A binder for this site on the DUF4412 domain-containing protein from Verrucomicrobiota faces a mixed surface, where oily side chains lie among charged ones. Covering the oily groups is favorable, but burying a charge without a partner is costly. The changes in binding described here are a computer model's predictions, as are the structures, and none has been observed experimentally.

The target sequence is MIFRQYLTFASLLMSLFFSTGCFESIEGFKNEIENMQVPRLMIEARGIDYGGGSGSEMTLPISGTAIKLEREPVVGEYDIINVEMVKVDMGMALLIQITDKGSRELYRRSVTHRGSRIVFTCNGQPFGATRLSGTIEDGQFYTFVEVPDDELGQFVIDLKASIQELQSHYKY

The starting binder, a 70-residue helical miniprotein, is MKVKEEFDNPENKELMEELVKYLEKMKKEMDGESFRVVIFIIKQKIKKMKSFSKKDKKKMYKILDDFLDD

Structure prediction before any mutation:
């Protein structure tokens, strides 16, 4: 517990240091931009790709699973407020924390789209899919992601920094 | 692409040359809505940069806006 909080605090300090001191430098500016990840939760389209027509089939990067998606996200980038890497029985997963608005939309879809998969995307690229199985507790959505083990830590770091950046400009 | 604009600070020209390379790659690799978000974030970061002159910021905004035009 405390060791994980220390690591999170150290990572945040490094980001703030680059944002404040190194962002005044060209190197810090480039680093923040090249690692930007725009996250969304998308939902599997039912039947033929109605409503989303043009946007729609994505292939997960490791399993090769193809999923037809609706055009509109269930949870947009400004309704994803944090991510954490968490250890569960089957390995490492992402805990995606969402707004009350996002939670209500996921719940609504758990009723209207029973059994459909929710797909986590970054920058319009799919990374993981999870079947929607019921009520979302306290804005907490769990998913496995198809990111190589040796890249997962950095993926989460970049995603957390991107979410912080998105939240700082969206506000209100 | 080469940045053609004259900048008050030559380091800002170099920054924009590197940024344009990344943006060209990102535009190809991400969907249009995500790319618009990235451009918006970059504009906000430039706005907050104390070391950039107003003239340099205006040139940077023009370059970024050109990426959003079809």
């Amino acid at each position: 517990m405390i060791f994980r909080q220390y690591l999170t605090f150290a990572s945040l300090l490094m980001s703030l240091f680059f944002s404040t001191g190194c962002f005044e430098s060209i190197e810090g500016f480039k680093n923040e931009i090249e690692n930007m990840q725009v996250p969304r939760l998308m939902i599997e389209a039912r039947g033929i790709d109605y409503g989303g027509g043009s946007g729609s089939e994505m292939t997960l990067p490791i399993s090769g699973t193809a999923i037809k998606l609706e055009r509109e996200p269930v949870v947009g980038e400004y309704d994803i407020i944090n991510v954490e890497m968490v250890k569960v029985d089957m390995g490492m997963a992402l805990l995606i924390q969402i707004t009350d608005k996002g939670s209500r939309e996921l719940y609504r879809r758990s009723v209207t789209h029973r059994g459909s998969r929710i797909v986590f995307t970054c920058n319009g690229q799919p990374f993981g899919a999870t079947r929607l199985s019921g009520t979302i507790e306290d804005g907490q959505f769990y998913t496995f992601v198809e990111v190589p083990d040796d890249e997962l830590g950095q993926f989460v770091i970049d995603l957390k920094a991107s979410i912080q950046e998105l939240q700082s400009h969206y506000k209100y | 692409m080469k940045v053609k604009e004259e900048f008050d600070n030559p380091e800002n020209k170099e920054l924009m040359e590197e940024l344009v390379k990344y943006l060209e790659k990102m535009k190809k690799e991400m969907d249009g809505e995500s790319f618009r978000v990235v451009i918006f974030i970059i504009k906000q970061k430039i706005k907050k940069m104390k070391s950039f002159s107003k003239k340099d910021k205006k040139k940077m905004y023009k370059i970024l806006d050109d990426f959003l035009d079809d």

Every mutation is made in the binder, on the best design so far.

The first round tries Lys45Glu in helix 2, where the lysine lies against the target's Phe29 and forms salt bridges with its Glu32 and Glu165. Is this variant predicted to outperform the starting design? No, it underperforms and is dropped. The model finds no reliable placement for it, probably because a negative charge now faces two other negative charges.

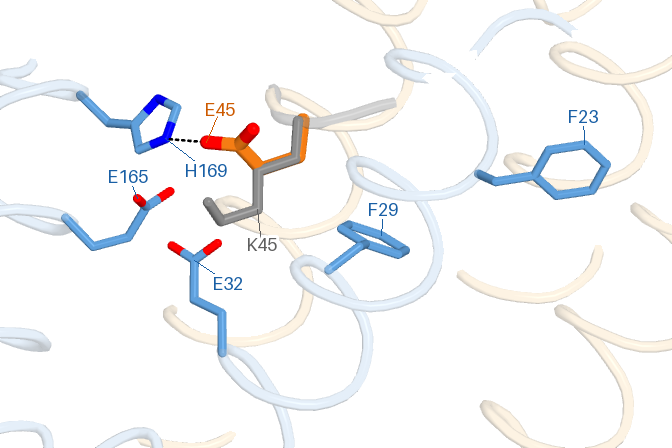
Lys45Glu is shown near the target's Phe29, Glu32 and Glu165, with the old side chain gray, the new one orange and target residues blue. Only one of the repeated predictions is pictured each time, with dashes for its possible hydrogen bonds; only those that persist from model to model count as bonds in the text.

Next comes Met30Arg+Lys48Met. Met30, in a loop, rests on the target's Asn123, while Lys48 in helix 2 only grazes its His169. Would the pair be expected to help or hurt the interaction? It hurts badly and is discarded. With no dependable bound structure, the contacts cannot tell us which mutation is responsible.

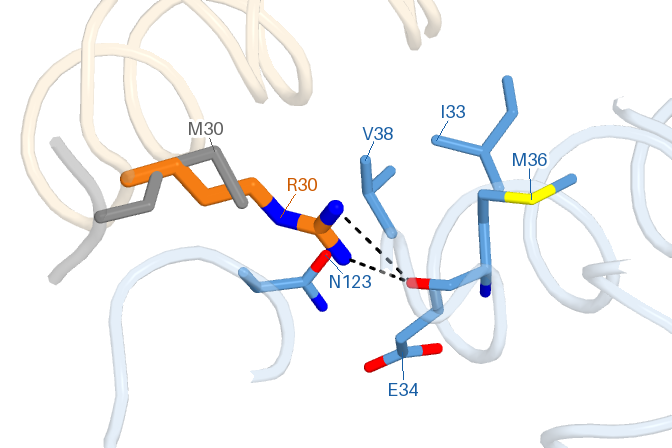
Met30Arg is shown with the target's Met36, Val38 and Asn123.

Ser51Gln changes a loop serine that just brushes the target's Glu24. Is this variant predicted to be the better binder? Yes, and it is carried forward. The longer glutamine reaches Glu24's backbone with a hydrogen bond. That may steady the loop, since the binder's Met49 and Phe52 also gain contacts with the target's Phe29 and Ile26, respectively.

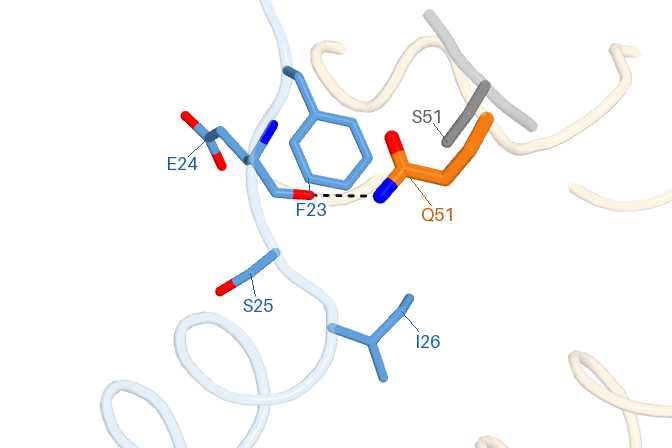
Ser51Gln is shown beside the target's Glu24, Ser25 and Ile26.

In Glu18Arg+Ser34Pro, the helix 1 glutamate pairs with the target's Lys30, and the helix 2 serine touches its Val38 and Asn123 and hydrogen-bonds to its Arg40. Has predicted binding improved over the best design so far? No, it has declined sharply, and the pair is dropped. No convincing complex emerges. Either mutation could be at fault: arginine brings like charges together, while proline removes a hydroxyl and can distort a helix.

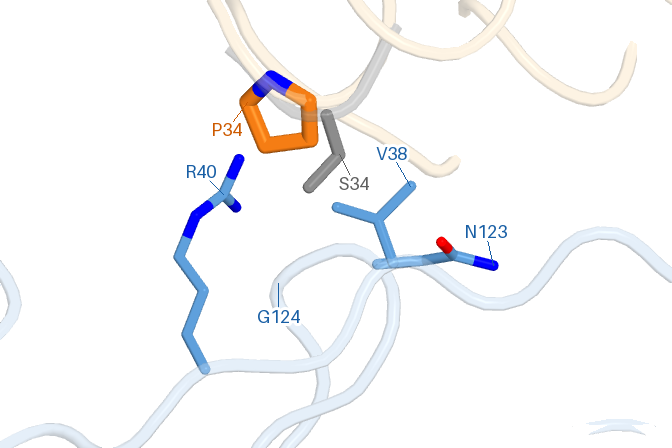
Ser34Pro, with the variant overlaid on the earlier design's pose, is shown near the target's Val38, Arg40 and Asn123.

Val37Arg+Gln44Tyr alters two helix 2 residues, which touch the target's Val38 and His169, respectively. How does this variant fare in the model? It fares much worse and is set aside. Arg37 gains a salt bridge to the target's Glu77, a hydrogen bond to Tyr78 and packing against Tyr78 and Leu166. Tyr44, however, hardly reaches the target's Ser168 and His169, and the binder's Phe52 loses its contact. These changes do not readily explain so large a drop.

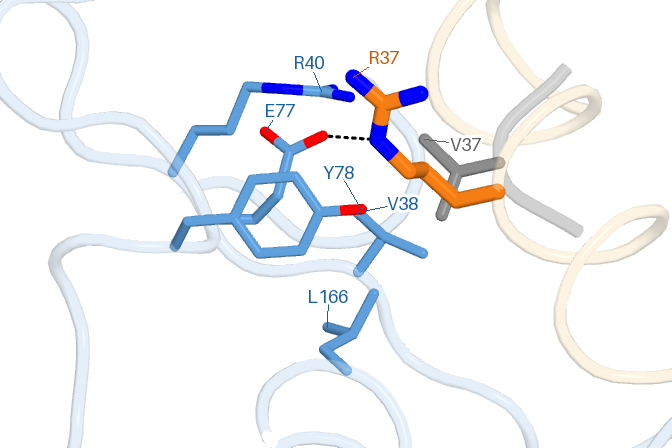
Val37Arg is shown with the target's Glu77, Tyr78 and Leu166.

Tyr22Ile+Val37Arg replaces the same valine, still against the target's Val38, along with a helix 1 tyrosine lying on the target's Glu34. Does this sacrifice predicted binding strength? No, strength improves, and both mutations stay. Ile22 keeps the tyrosine's contact, and Arg37 again engages the target's Glu77, Tyr78 and Leu166. The binder's Met26 gains some packing, while Leu15 and Glu18 lose some. Arginine plausibly suits this acidic and aromatic patch, which casts suspicion on Tyr44 in the previous round, although neither round isolates a mutation.

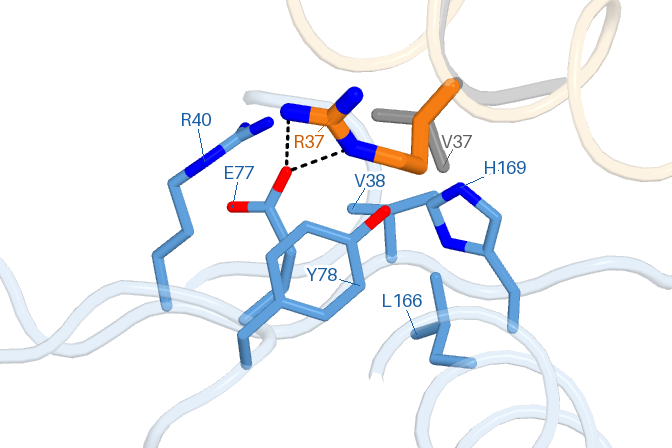
Val37Arg is shown among the target's Val38, Glu77, Tyr78 and Leu166.

Asp31Asn changes a loop residue that forms a salt bridge with the target's Arg40 and a hydrogen bond to its Gly124 backbone. Is the variant expected to outperform the best design so far? No, it underperforms by a wide margin, so aspartate stays. Asn31 still touches Gly124 and makes a backbone hydrogen bond with the target's Asn123, but both original bonds vanish, as does the one from the binder's Ser34 to Arg40. Because the shape barely changes, the lost charge is the likely cause. A new salt bridge from the binder's Glu33 to Arg40 does not make up for it.

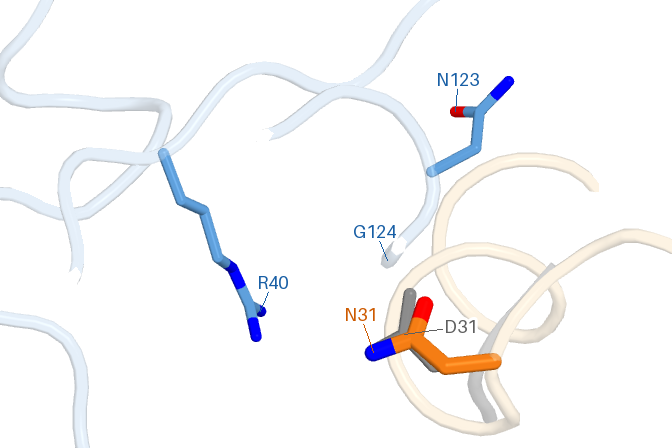
Asp31Asn is shown with the target's Arg40, Asn123 and Gly124.

Glu18Asp+Met26Lys+Glu29Lys lies entirely in helix 1. Glu18 pairs with the target's Lys30, Met26 sits on its Ile33, and Glu29 has a backbone hydrogen bond with its Gln125. Would the trio help or hurt in the prediction? It helps, and all three are kept. Asp18 retains the salt bridge and packs against Lys30, as Ile22 now does too. Lys26 lies along the target's Ile33 and Glu34 and hydrogen-bonds to the backbone of Glu34 and Met36, while Lys29 scarcely meets the target. The closer fit of helix 1 may explain the gain, but no single mutation can claim it.

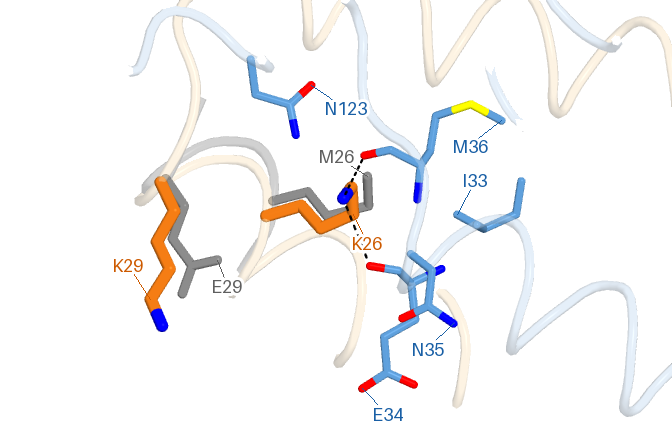
Met26Lys and Glu29Lys are shown near the target's Ile33, Glu34, Met36 and Asn123.

Phe40His+Ile41Val returns to helix 2. Phe40 skims the target's Tyr78 and His169, while Ile41 nestles against its Met36, Glu165, Leu166 and His169. Is this predicted to be the better binder? No, it is comparable, and it is not adopted. His40 hydrogen-bonds to His169's backbone, and Val41 keeps only Met36 and His169. The changes may cancel, or both may matter little.

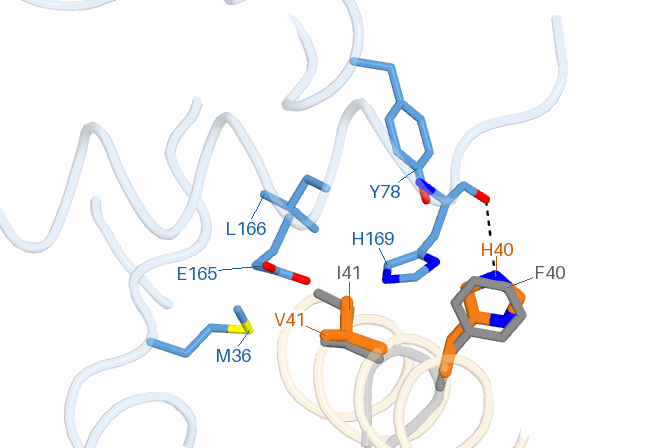
Phe40His and Ile41Val are shown with the target's Met36, Tyr78, Leu166 and His169.

Ile41Val+Ile42Ala shortens that same isoleucine and its neighbor, which touches the target's Ile33. Has binding improved in the model? Yes, it has, and both mutations are retained. Val41 again touches the target's Met36 and His169, and Ala42 reaches Phe29 as well as Ile33. The binder's Phe40 and Ile46 gain packing on His169 and Phe29, respectively. Smaller side chains may let the helix settle closer.

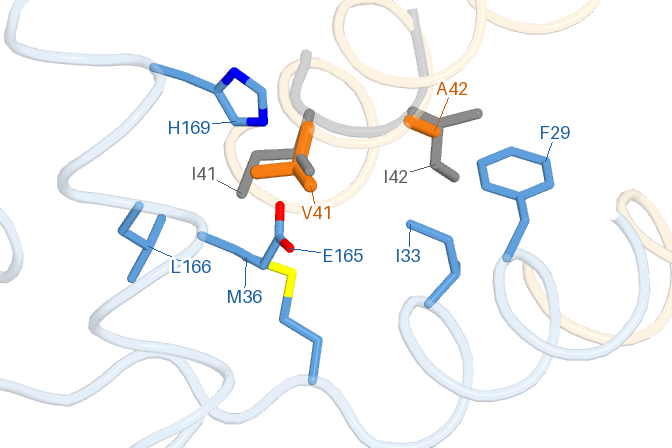
Ile41Val and Ile42Ala are shown against the target's Phe29, Ile33, Met36 and His169.

Phe40His is now tried alone, with the phenylalanine resting on the target's His169. How is it expected to fare? About equally, so Phe40 remains. His40 makes no lasting contact, suggesting that this packing contributes little.

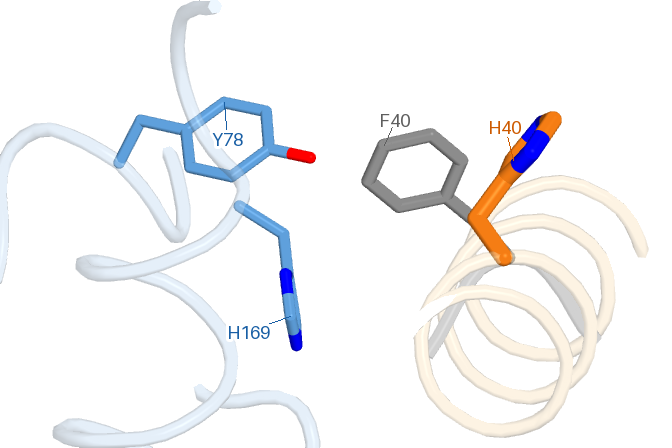
Phe40His is shown near the target's Tyr78 and His169.

Glu33Asp+Phe40His adds a change to a helix 2 glutamate at the fringe of the target's Arg40. Does it sacrifice computed binding strength? No, strength is preserved, but the pair is not taken up. Asp33 stays marginal, while His40 hydrogen-bonds to the backbone of the target's His169 and touches its Tyr172. The binder's Met49 and Gln51 regain contact with the target's Glu24. These peripheral contacts seem to come and go with little effect.

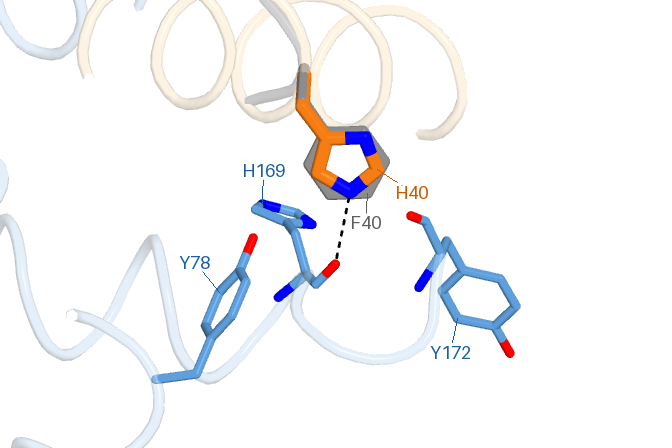
Phe40His is shown with the target's Tyr78, His169 and Tyr172.

Lys26Met+Gln44Met+Ile63Val spans all three helices. Lys26 packs on the target's Ile33 and Glu34 and bonds to the nearby backbone, Gln44 touches its His169, and Ile63 has no stable target contact. Is the variant predicted to outperform the best design so far? No, they perform alike, and nothing changes. Both methionines preserve the packing, and Val63 stays clear of the target. Lys26's hydrogen bonds are lost, so they appear dispensable.

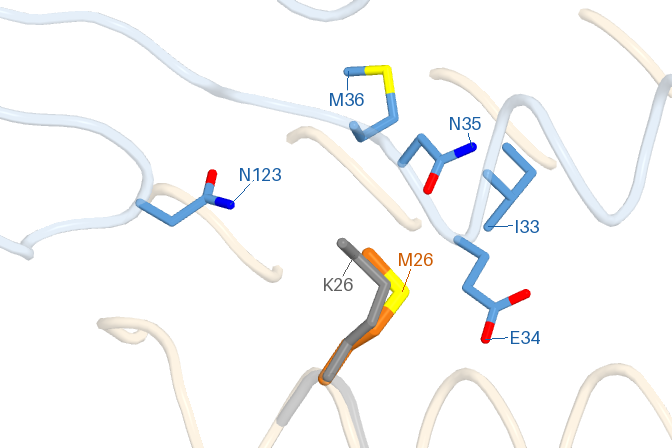
Lys26Met is shown beside the target's Ile33, Glu34 and Met36.

Gln44Met alone replaces the glutamine against the target's His169. Would it help or hurt predicted binding? Neither, really, and Gln44 stays. Methionine makes the same contact, so a flexible chain of about this length seems sufficient, whether polar or oily.

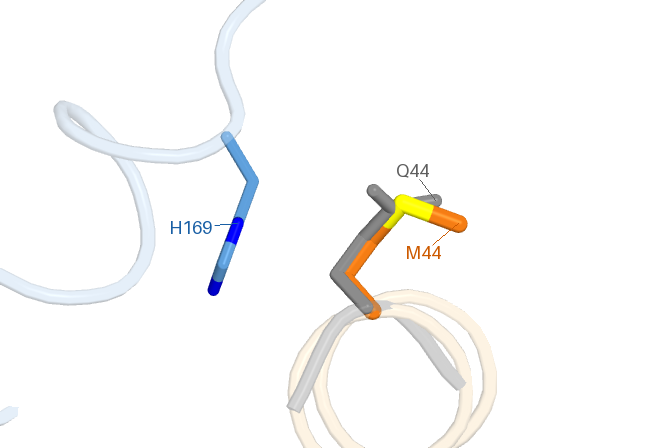
Gln44Met is shown next to the target's His169.

Lys29Gln+Asp31Ala changes a lysine that grazes the target's Asn123 and Gln125, and the aspartate bonded to its Arg40 and Gly124. Is this predicted to be the better binder? No, it is far worse and is discarded. Gln29 remains marginal, while Ala31 has only a backbone hydrogen bond to the target's Asn123, and the binder's Ser34 again loses Arg40. The resemblance to Asp31Asn points to the missing carboxylate.

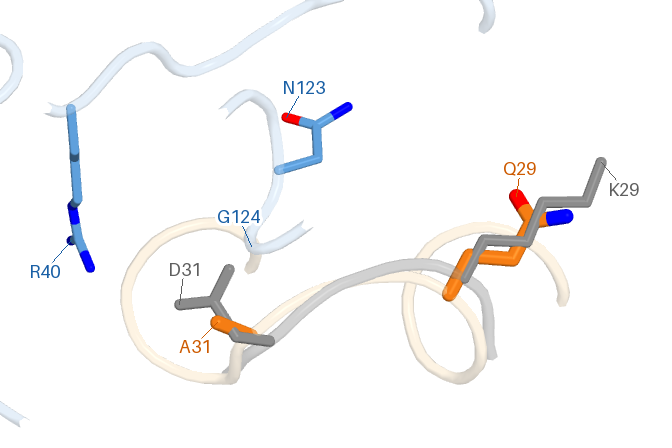
Lys29Gln and Asp31Ala are shown with the target's Arg40, Asn123 and Gly124.

The best design overall carries Glu18Asp+Tyr22Ile+Met26Lys+Glu29Lys+Val37Arg+Ile41Val+Ile42Ala+Ser51Gln. It is predicted to bind far better than the start, and the model is confident of its interface.

Its sequence is MKVKEEFDNPENKELMEDLVKILEKKKKKMDGESFRRVIFVAKQKIKKMKQFSKKDKKKMYKILDDFLDD

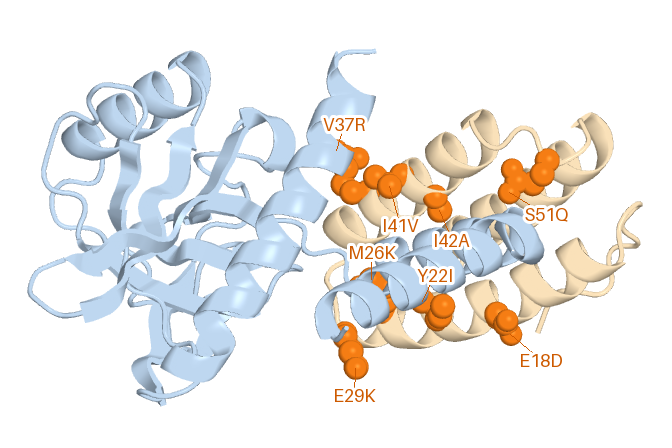
The final complex is shown with the target pale blue, the binder pale orange and the side chains that differ from the start as orange spheres.

Above all, the predictions favor matched charges: aspartate at binder position 31 for the target's Arg40, supported by Ser34, and lysine at 45 for the target's Glu32 and Glu165. With less direct evidence, they favor arginine at 37 for the target's Glu77 and Tyr78, and an acid at 18 for its Lys30. The binder's Leu15, Leu19, Val38, Val41, Ala42, Ile46 and Met49 cover the target's oily Ile26, Phe29, Ile33 and Met36, with small side chains favored at 41 and 42 together. Glutamine is preferred to serine at binder position 51, although its hydrogen bond does not persist in every model, and positions 26, 40 and 44 accept similarly sized substitutes. The predictions argue against neutralizing Asp31 or reversing the charge of Lys45, and, more tentatively, against arginine at 18 or 30, proline at 34 and tyrosine at 44.